The starting design was a nanobody modeled against a DUF4440 domain-containing protein from Micromonospora.

Target sequence: MIGAGAVACALVHRDKNEAIRHCQAAISKKLRAPSTAEFTDTIVSRGDSGFGTHYYDVAGTVDAQNGFGAMVRGEYTCELTQRPDGQWLVTSTRVL

Starting nanobody sequence: EVQLVESGGGLVQAGGSLRLSCVASGILSSSYLMAWYRQPPGNERDWVATILSSRTIYADSVKGRFTVSRDNAKNTLYLQMNSLEPEDTATYYCWDGKNKIWGQGTLVTVSS

Predicted complex (target, then binder):
């Protein structure tokens, strides 16, 4: 018998992974050579809204080629919202 | 050859506070992604908090109790830890995302 706590934990992990995926897709659109992107050292944090909406912060490093073909390291963050109906909105992206 | 040196660890009673410092030997940009991690005895290193520019992000277990900040003039990253619990006992490491460099760590022991 699977307990309610184990199911809730698995859903949170899945949702955190989805937040990362949406973030990195949005970050890739800002890169000069998205097909060369390598994302590493990613962290994700989830916040409560109180209305079935969940907020996510994602941060990490990304290595990608510049216009000269050299790999350069950038650092990125995303803010995301998962609405109660399960839709994702990337509300902020930053690459430095 | 950037090096990171943590300090400020020690023994503290539950409910107490400590402030950790991480001093960099090279020039740190205010745009560097930096983080605190911790490794409890016998366990894997866990993420604690991240700062990029002025944006801060915290692990769920420390939200509301820990605050990360930096002083760029001193090349120093801080972790203010309040309302400490025995579960916060760990070696705390500073991490620089640009160079992928770890400090040597500072031990925090929280006694009940």
């Amino acid at each position: 018998m699977i307990g309610a706590g184990a199911v809730a934990c698995a859903l949170v992990h899945r949702d955190k992974n989805e937040a990362i995926r949406h973030c990195q897709a949005a970050i890739s659109k800002k890169l000069r050579a998205p097909s060369t992107a390598e994302f590493t050292d990613t962290i994700v944090s989830r916040g409560d809204s109180g209305f079935g909406t969940h907020y996510y912060d994602v941060a990490g490093t990304v290595d990608a080629q510049n216009g000269f073909g050299a790999m350069v390291r950038g650092e990125y963050t995303c803010e995301l919202t998962q609405r109660p109906d399960g839709q994702w909105l990337v509300t902020s992206t930053r690459v430095l | 050859e950037v090096q990171l040196v943590e300090s400020g660890g020690g023994l503290v009673q539950a409910g107490g506070s400590l402030r950790l410092s991480c001093v960099a030997s090279g020039i740190l940009s205010s745009s560097y992604l930096m983080a605190w991690y911790r490794q409890p005895p016998g366990n894997e290193r866990d993420w604690v908090a991240t700062i990029l520019s002025s944006r801060t992000i915290y692990a769920d277990s420390v939200k509301g109790r820990f605050t990360v900040s930096r002083d760029n003039a001193k090349n120093t990253l801080y972790l203010q830890m309040n309302s400490l619990e025995p579960e916060d006992t760990a070696t705390y490491y500073c991490w620089d995302g640009k160079n992928k460099i770890w400090g040597q760590g500072t031990l925090v022991t929280v006694s009940s």

All structures and effects on binding described here were computed, and none was tested experimentally. Residues are numbered sequentially along each chain, not by an antibody scheme.

The nanobody sat against a set of target strands. In CDR1, L33 lay on target G60 and E75. In CDR2, L52 rested on target T77 and L96, I57 touched target I43 and D57, and R55 reached target D57 and E79. In CDR3, K98 ran alongside target R73 and E75, while W95 and K100 met target D41. Framework residues W47 and K63 extended the interface to target S45. Each variant was made from the best design so far and compared with it.

The mutation K100->R rendered the binder less sticky toward the target in the prediction. This CDR3 lysine had formed a salt bridge with target D41 and hydrogen bonds with T40 and T61, while lying close to the target's positively charged R73. With arginine, the complex could not be modeled with confidence. The charge was conserved, so the broader guanidinium group may have fitted poorly where a compact amine had served. K100 stayed.

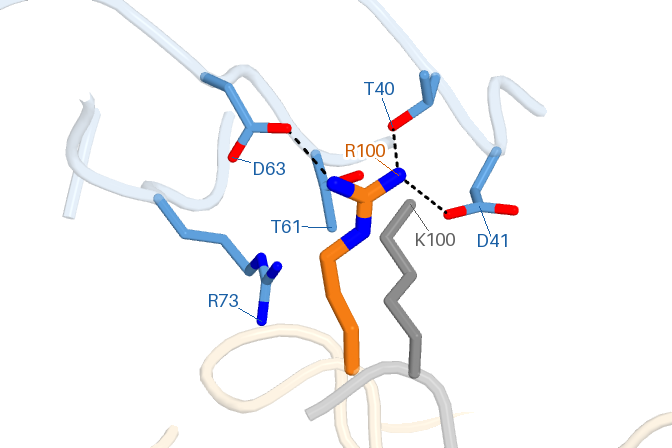
K100->R near target T40, D41, T61 and R73, with the old side chain in gray, the new one in orange and target residues in blue. The close-ups each come from a single predicted structure, whose polar contacts are dashed; the text goes by what most predictions agree on, which may be fewer bonds.

For the G97->S variant, the computed verdict was detrimental. G97, in CDR3, had only grazed target T61, R73 and E75, and the serine variant gave no reliable pose. Such light contacts did not explain the loss. Glycine can adopt backbone angles and fit spaces that other residues cannot, and the loop may have depended on that. The glycine was retained.

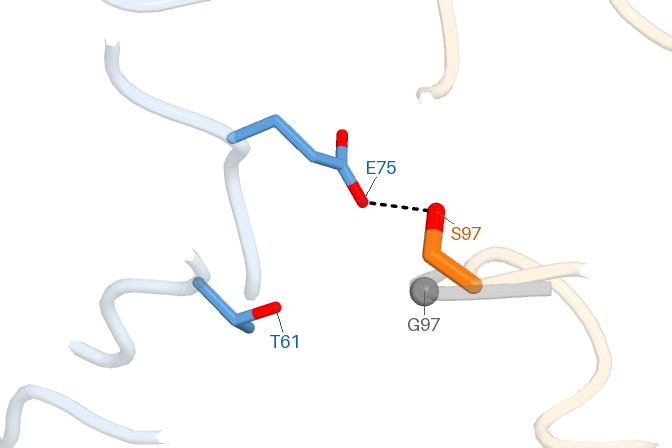
G97->S with target T61 and E75.

The short version for R55->V was that predicted binding got worse. In CDR2, R55 had made salt bridges with target D57 and E79, hydrogen-bonded to the backbone of C78 and lain against T77. No trustworthy placement emerged with valine. A short hydrocarbon side chain offers acidic residues no polar partner, which was a plausible reason for the decline. The mutation was dropped.

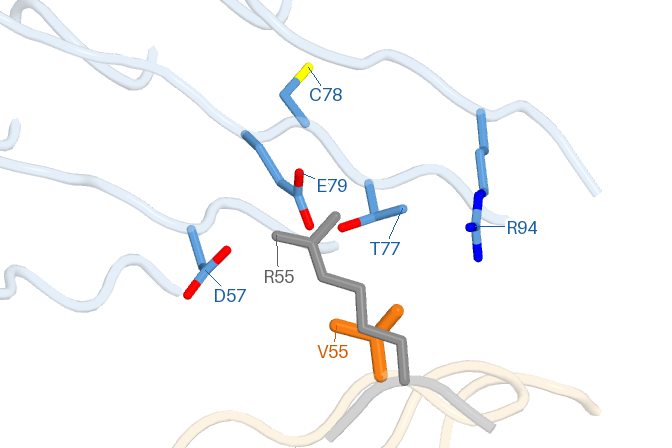
R55->V with target D57, T77, C78, E79 and R94.

Once K98->R was in the sequence, predicted affinity was higher. The CDR3 lysine had hydrogen-bonded through its backbone to target R73 and E75, bonded to the backbone of R73 and rested against E75. Arginine preserved all of this and added a salt bridge with target E75. Its longer reach probably brought the positive charge to a carboxylate that lysine had not engaged. This variant became the best design so far.

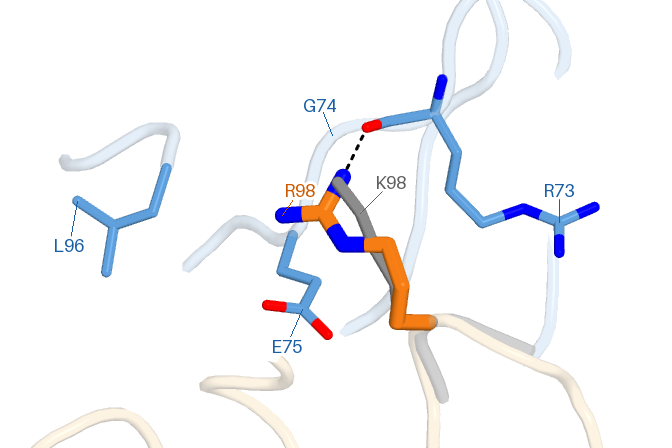
K98->R with target R73, G74, E75 and L96.

Y32->N made the binder stickier toward the target, according to the model. At this CDR1 position, tyrosine and asparagine both made a backbone hydrogen bond to target E75 and touched target L96. The visible difference lay elsewhere, as binder L52 gained contact with target Y76. Removing the bulky ring may have let the neighboring loops settle more closely. N32 was carried forward alongside R98.

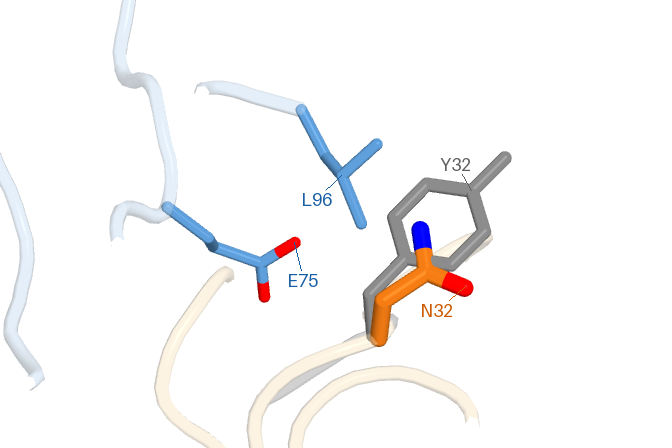
Y32->N with target E75 and L96.

The S31->L variant was predicted to be strongly detrimental. The CDR1 serine had hydrogen-bonded to target E75, whereas leucine found no stable contact with the target. Binder L52 also lost its hold on target Y76 and L96. A small hydroxyl group suits a carboxylate, and replacing it with a larger nonpolar group apparently disturbed packing beyond the mutated site. S31 was kept.

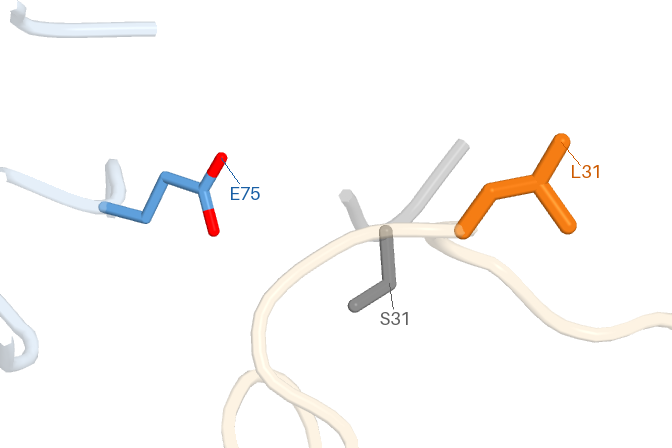
S31->L with target E75.

For I57->F, the outcome in brief was worse modeled binding. The binder's I57, in CDR2, had packed against target I43 and D57. Phenylalanine kept those contacts and also reached target A59, but binder W47 and Y58 lost their contacts with target S45, and binder L52 slipped off target Y76. The ring seemed to gain local contact by displacing its neighbors, a reminder to inspect the whole interface after any mutation. Isoleucine remained.

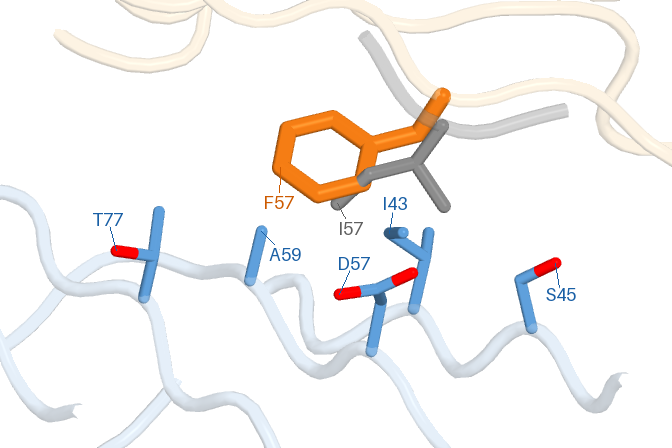
I57->F with target I43, S45, D57, A59 and T77.

With N32->S in place, expected affinity was essentially unchanged. The binder's asparagine had made a backbone hydrogen bond to target E75 and touched L96, while serine only brushed E75. Losing those contacts cost little, which supported the idea that the earlier gain at this position came from shedding tyrosine's bulk. With no advantage to serine, N32 stayed.

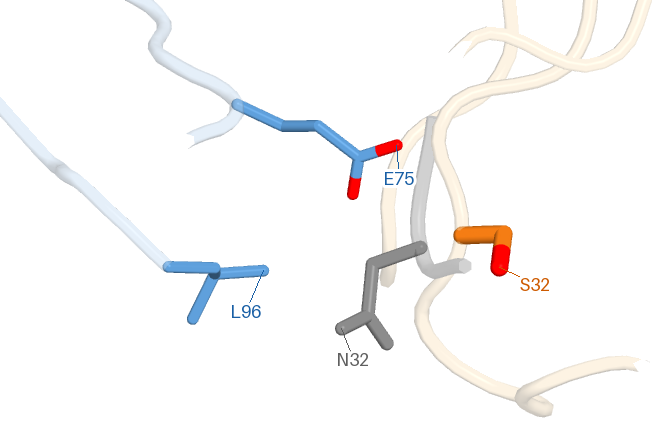
N32->S with target E75 and L96.

L33->V left the modeled binder far less sticky toward the target. This CDR1 leucine had covered target G60 and E75 and hydrogen-bonded to E75 through its backbone. The valine variant could not be placed confidently. A glycine in a target strand leaves room for a partner's side chain, and valine, shorter and branched next to the backbone, may have been unable to fill it. L33 was retained.

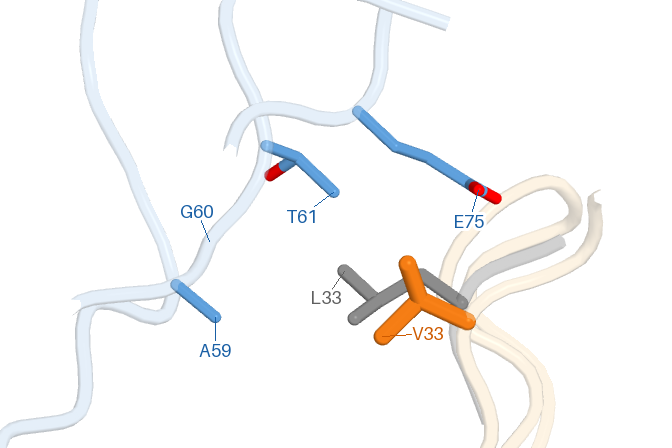
L33->V with target A59, G60, T61 and E75.

The predicted verdict on the R98->L variant was unfavorable. In the best design so far, the binder's R98 formed a salt bridge with target E75 and hydrogen bonds to the backbone of target R73 and L96. Leucine still made hydrogen bonds through its own backbone and leaned on target R73, but could supply none of those side-chain polar interactions. Binder L52 also lost target Y76. Together with the lysine comparison, this suggested that the position benefited from a charge able to reach E75. R98 stayed.

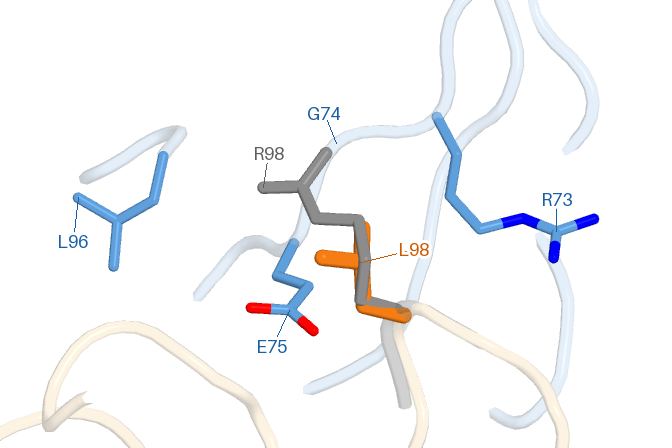
R98->L with target R73, G74, E75 and L96.

The short answer for L33->T was much weaker predicted binding. In place of the binder leucine's packing on target G60 and E75, there was no dependable pose to inspect. Threonine resembles valine in shape but carries a hydroxyl, and that polarity brought no rescue despite the nearby glutamate. Insufficient nonpolar reach was again a reasonable inference, and the mutation was set aside.

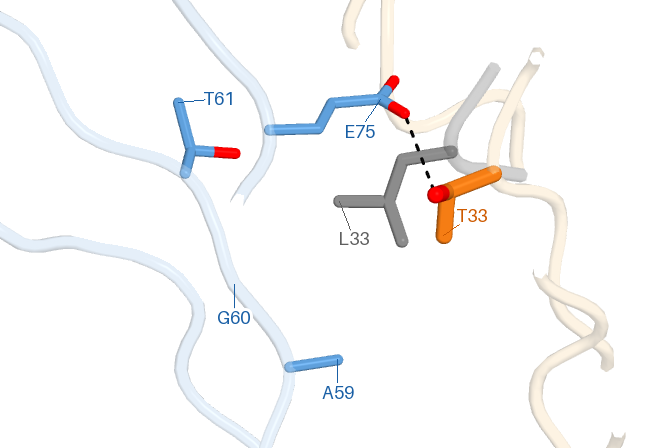
L33->T with target A59, G60, T61 and E75.

Once L52->I was introduced, computed affinity was much higher. The CDR2 leucine had packed against target Y76, T77 and L96. Isoleucine held those contacts and extended them to target E75. The residues are isomers, so the gain probably came from shape, with branching nearer the backbone laying the same nonpolar bulk more snugly against the strand. This variant, carrying N32, I52 and R98, became the best design so far.

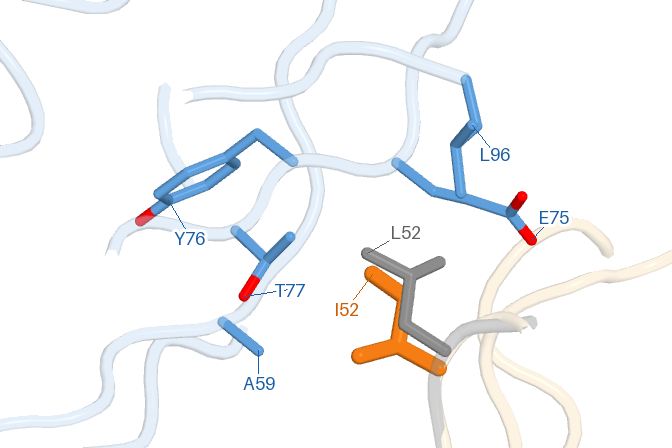
L52->I with target A59, E75, Y76, T77 and L96.

N99->H rendered the binder neither appreciably more nor less sticky in the model. Asparagine and histidine at this CDR3 position each made only glancing contact with target R73. A side chain so loosely involved presumably had little to gain or lose. N99 was left in place.

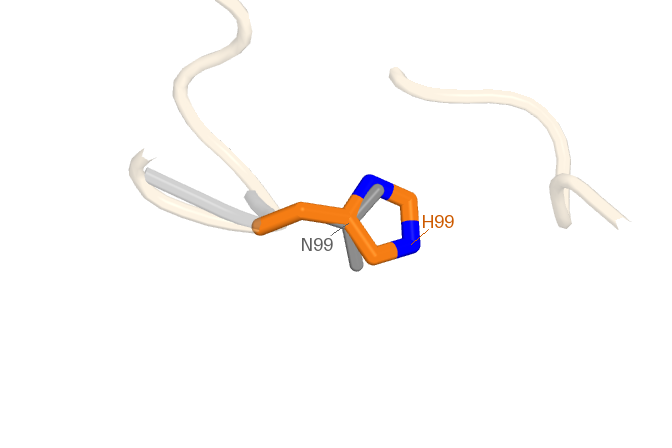
N99->H, with no target residue close enough to be drawn.

The R55->H variant was computed to be about neutral. The binder's arginine had formed salt bridges with target D57 and E79 and a hydrogen bond with T77, and had packed against T77 and E79. Histidine replaced all this with a hydrogen bond to target D57. The salt bridges therefore seemed dispensable, perhaps because exposed charges are already well satisfied by water. Given the earlier valine result, a polar partner for D57 may have been what counted. R55 was kept.

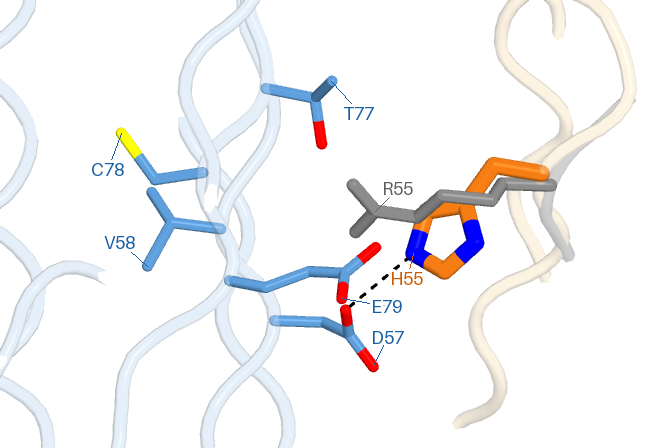
R55->H with target D57, V58, T77, C78 and E79.

For I52->V, the summary was that binding was predicted to weaken. The binder's isoleucine had lain across target E75, Y76, T77 and L96, but valine only skimmed T77 and L96. Valine has the same branching with one carbon fewer, so branching alone did not appear sufficient, and the side chain also needed length. I52 remained.

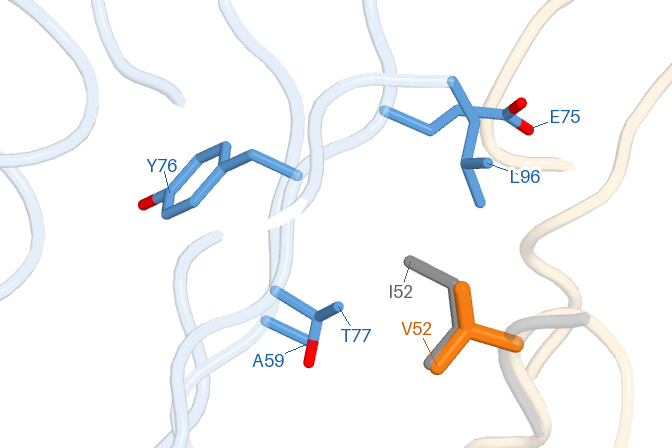
I52->V with target A59, E75, Y76, T77 and L96.

With L33->F in the sequence, predicted affinity was far lower. Phenylalanine still packed on target G60 and E75, but lost leucine's backbone hydrogen bond to E75. Binder S31 and N32 lost their hydrogen bonds to that glutamate too, and new packing of binder K100 on target D41 did not compensate. The ring probably pushed CDR1 out of position. Since smaller residues had also fared badly, the site appeared closely matched to leucine, which stayed.

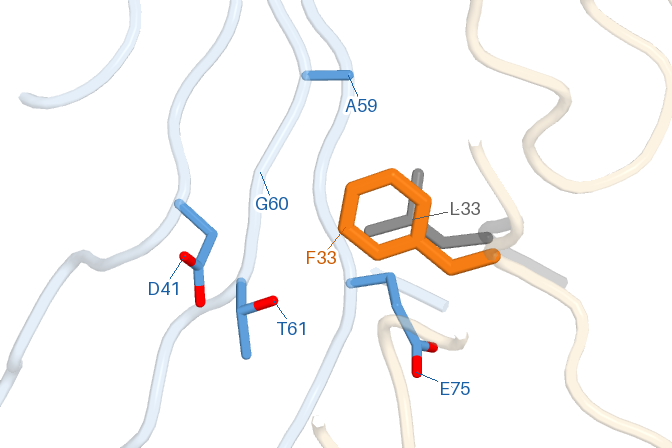
L33->F with target D41, A59, G60, T61 and E75.

S31->L, now in the design containing I52, made the binder less sticky in the prediction, though less severely than before. Leucine again gave up serine's hydrogen bond to target E75 and made no lasting contact. Binder N32 lost its backbone hydrogen bond to E75, and binder D96 came near that like-charged residue. Added packing of binder R98 on target R73 and binder K100 on target D41 was not enough to offset this. S31 was retained.

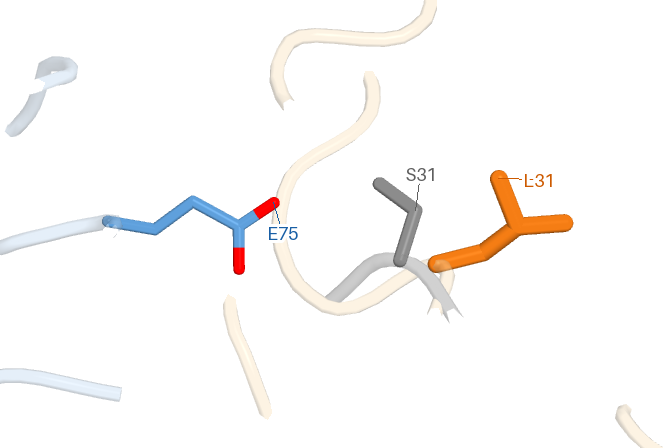
S31->L in the I52-containing design, with target E75.

The best design overall combined Y32->N, L52->I and K98->R. It was predicted to bind far better than the starting nanobody, and its interface was modeled with confidence.

Final nanobody sequence: EVQLVESGGGLVQAGGSLRLSCVASGILSSSNLMAWYRQPPGNERDWVATIISSRTIYADSVKGRFTVSRDNAKNTLYLQMNSLEPEDTATYYCWDGRNKIWGQGTLVTVSS

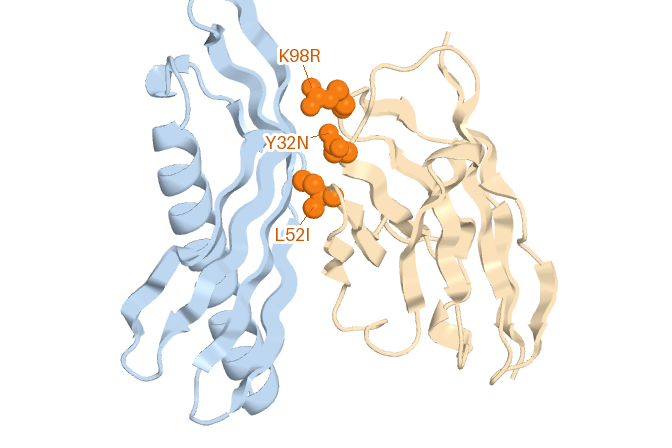
The final complex, with the target in pale blue, the binder in pale orange and the side chains that differ from the start as orange spheres.

Taken together, the predictions favored a binder organized around target E75. That meant a hydrogen-bonding serine at binder position 31, a small polar residue at 32, an undisturbed CDR1 backbone and an arginine at 98 to pair with the charge. Nonpolar contacts called for precise shapes: leucine at 33 over target G60, isoleucine at 52 across target E75 through T77 and L96, and isoleucine rather than phenylalanine at 57 against target I43. The models also favored glycine at 97, lysine at 100 beside target D41, and arginine or histidine at 55 facing target D57, while position 99 tolerated a swap. They argued against aromatic bulk at binder positions 32, 33 and 57, shorter side chains at 33 and 52, and nonpolar replacements at 31, 55 and 98, where the binder met the target's acidic residues.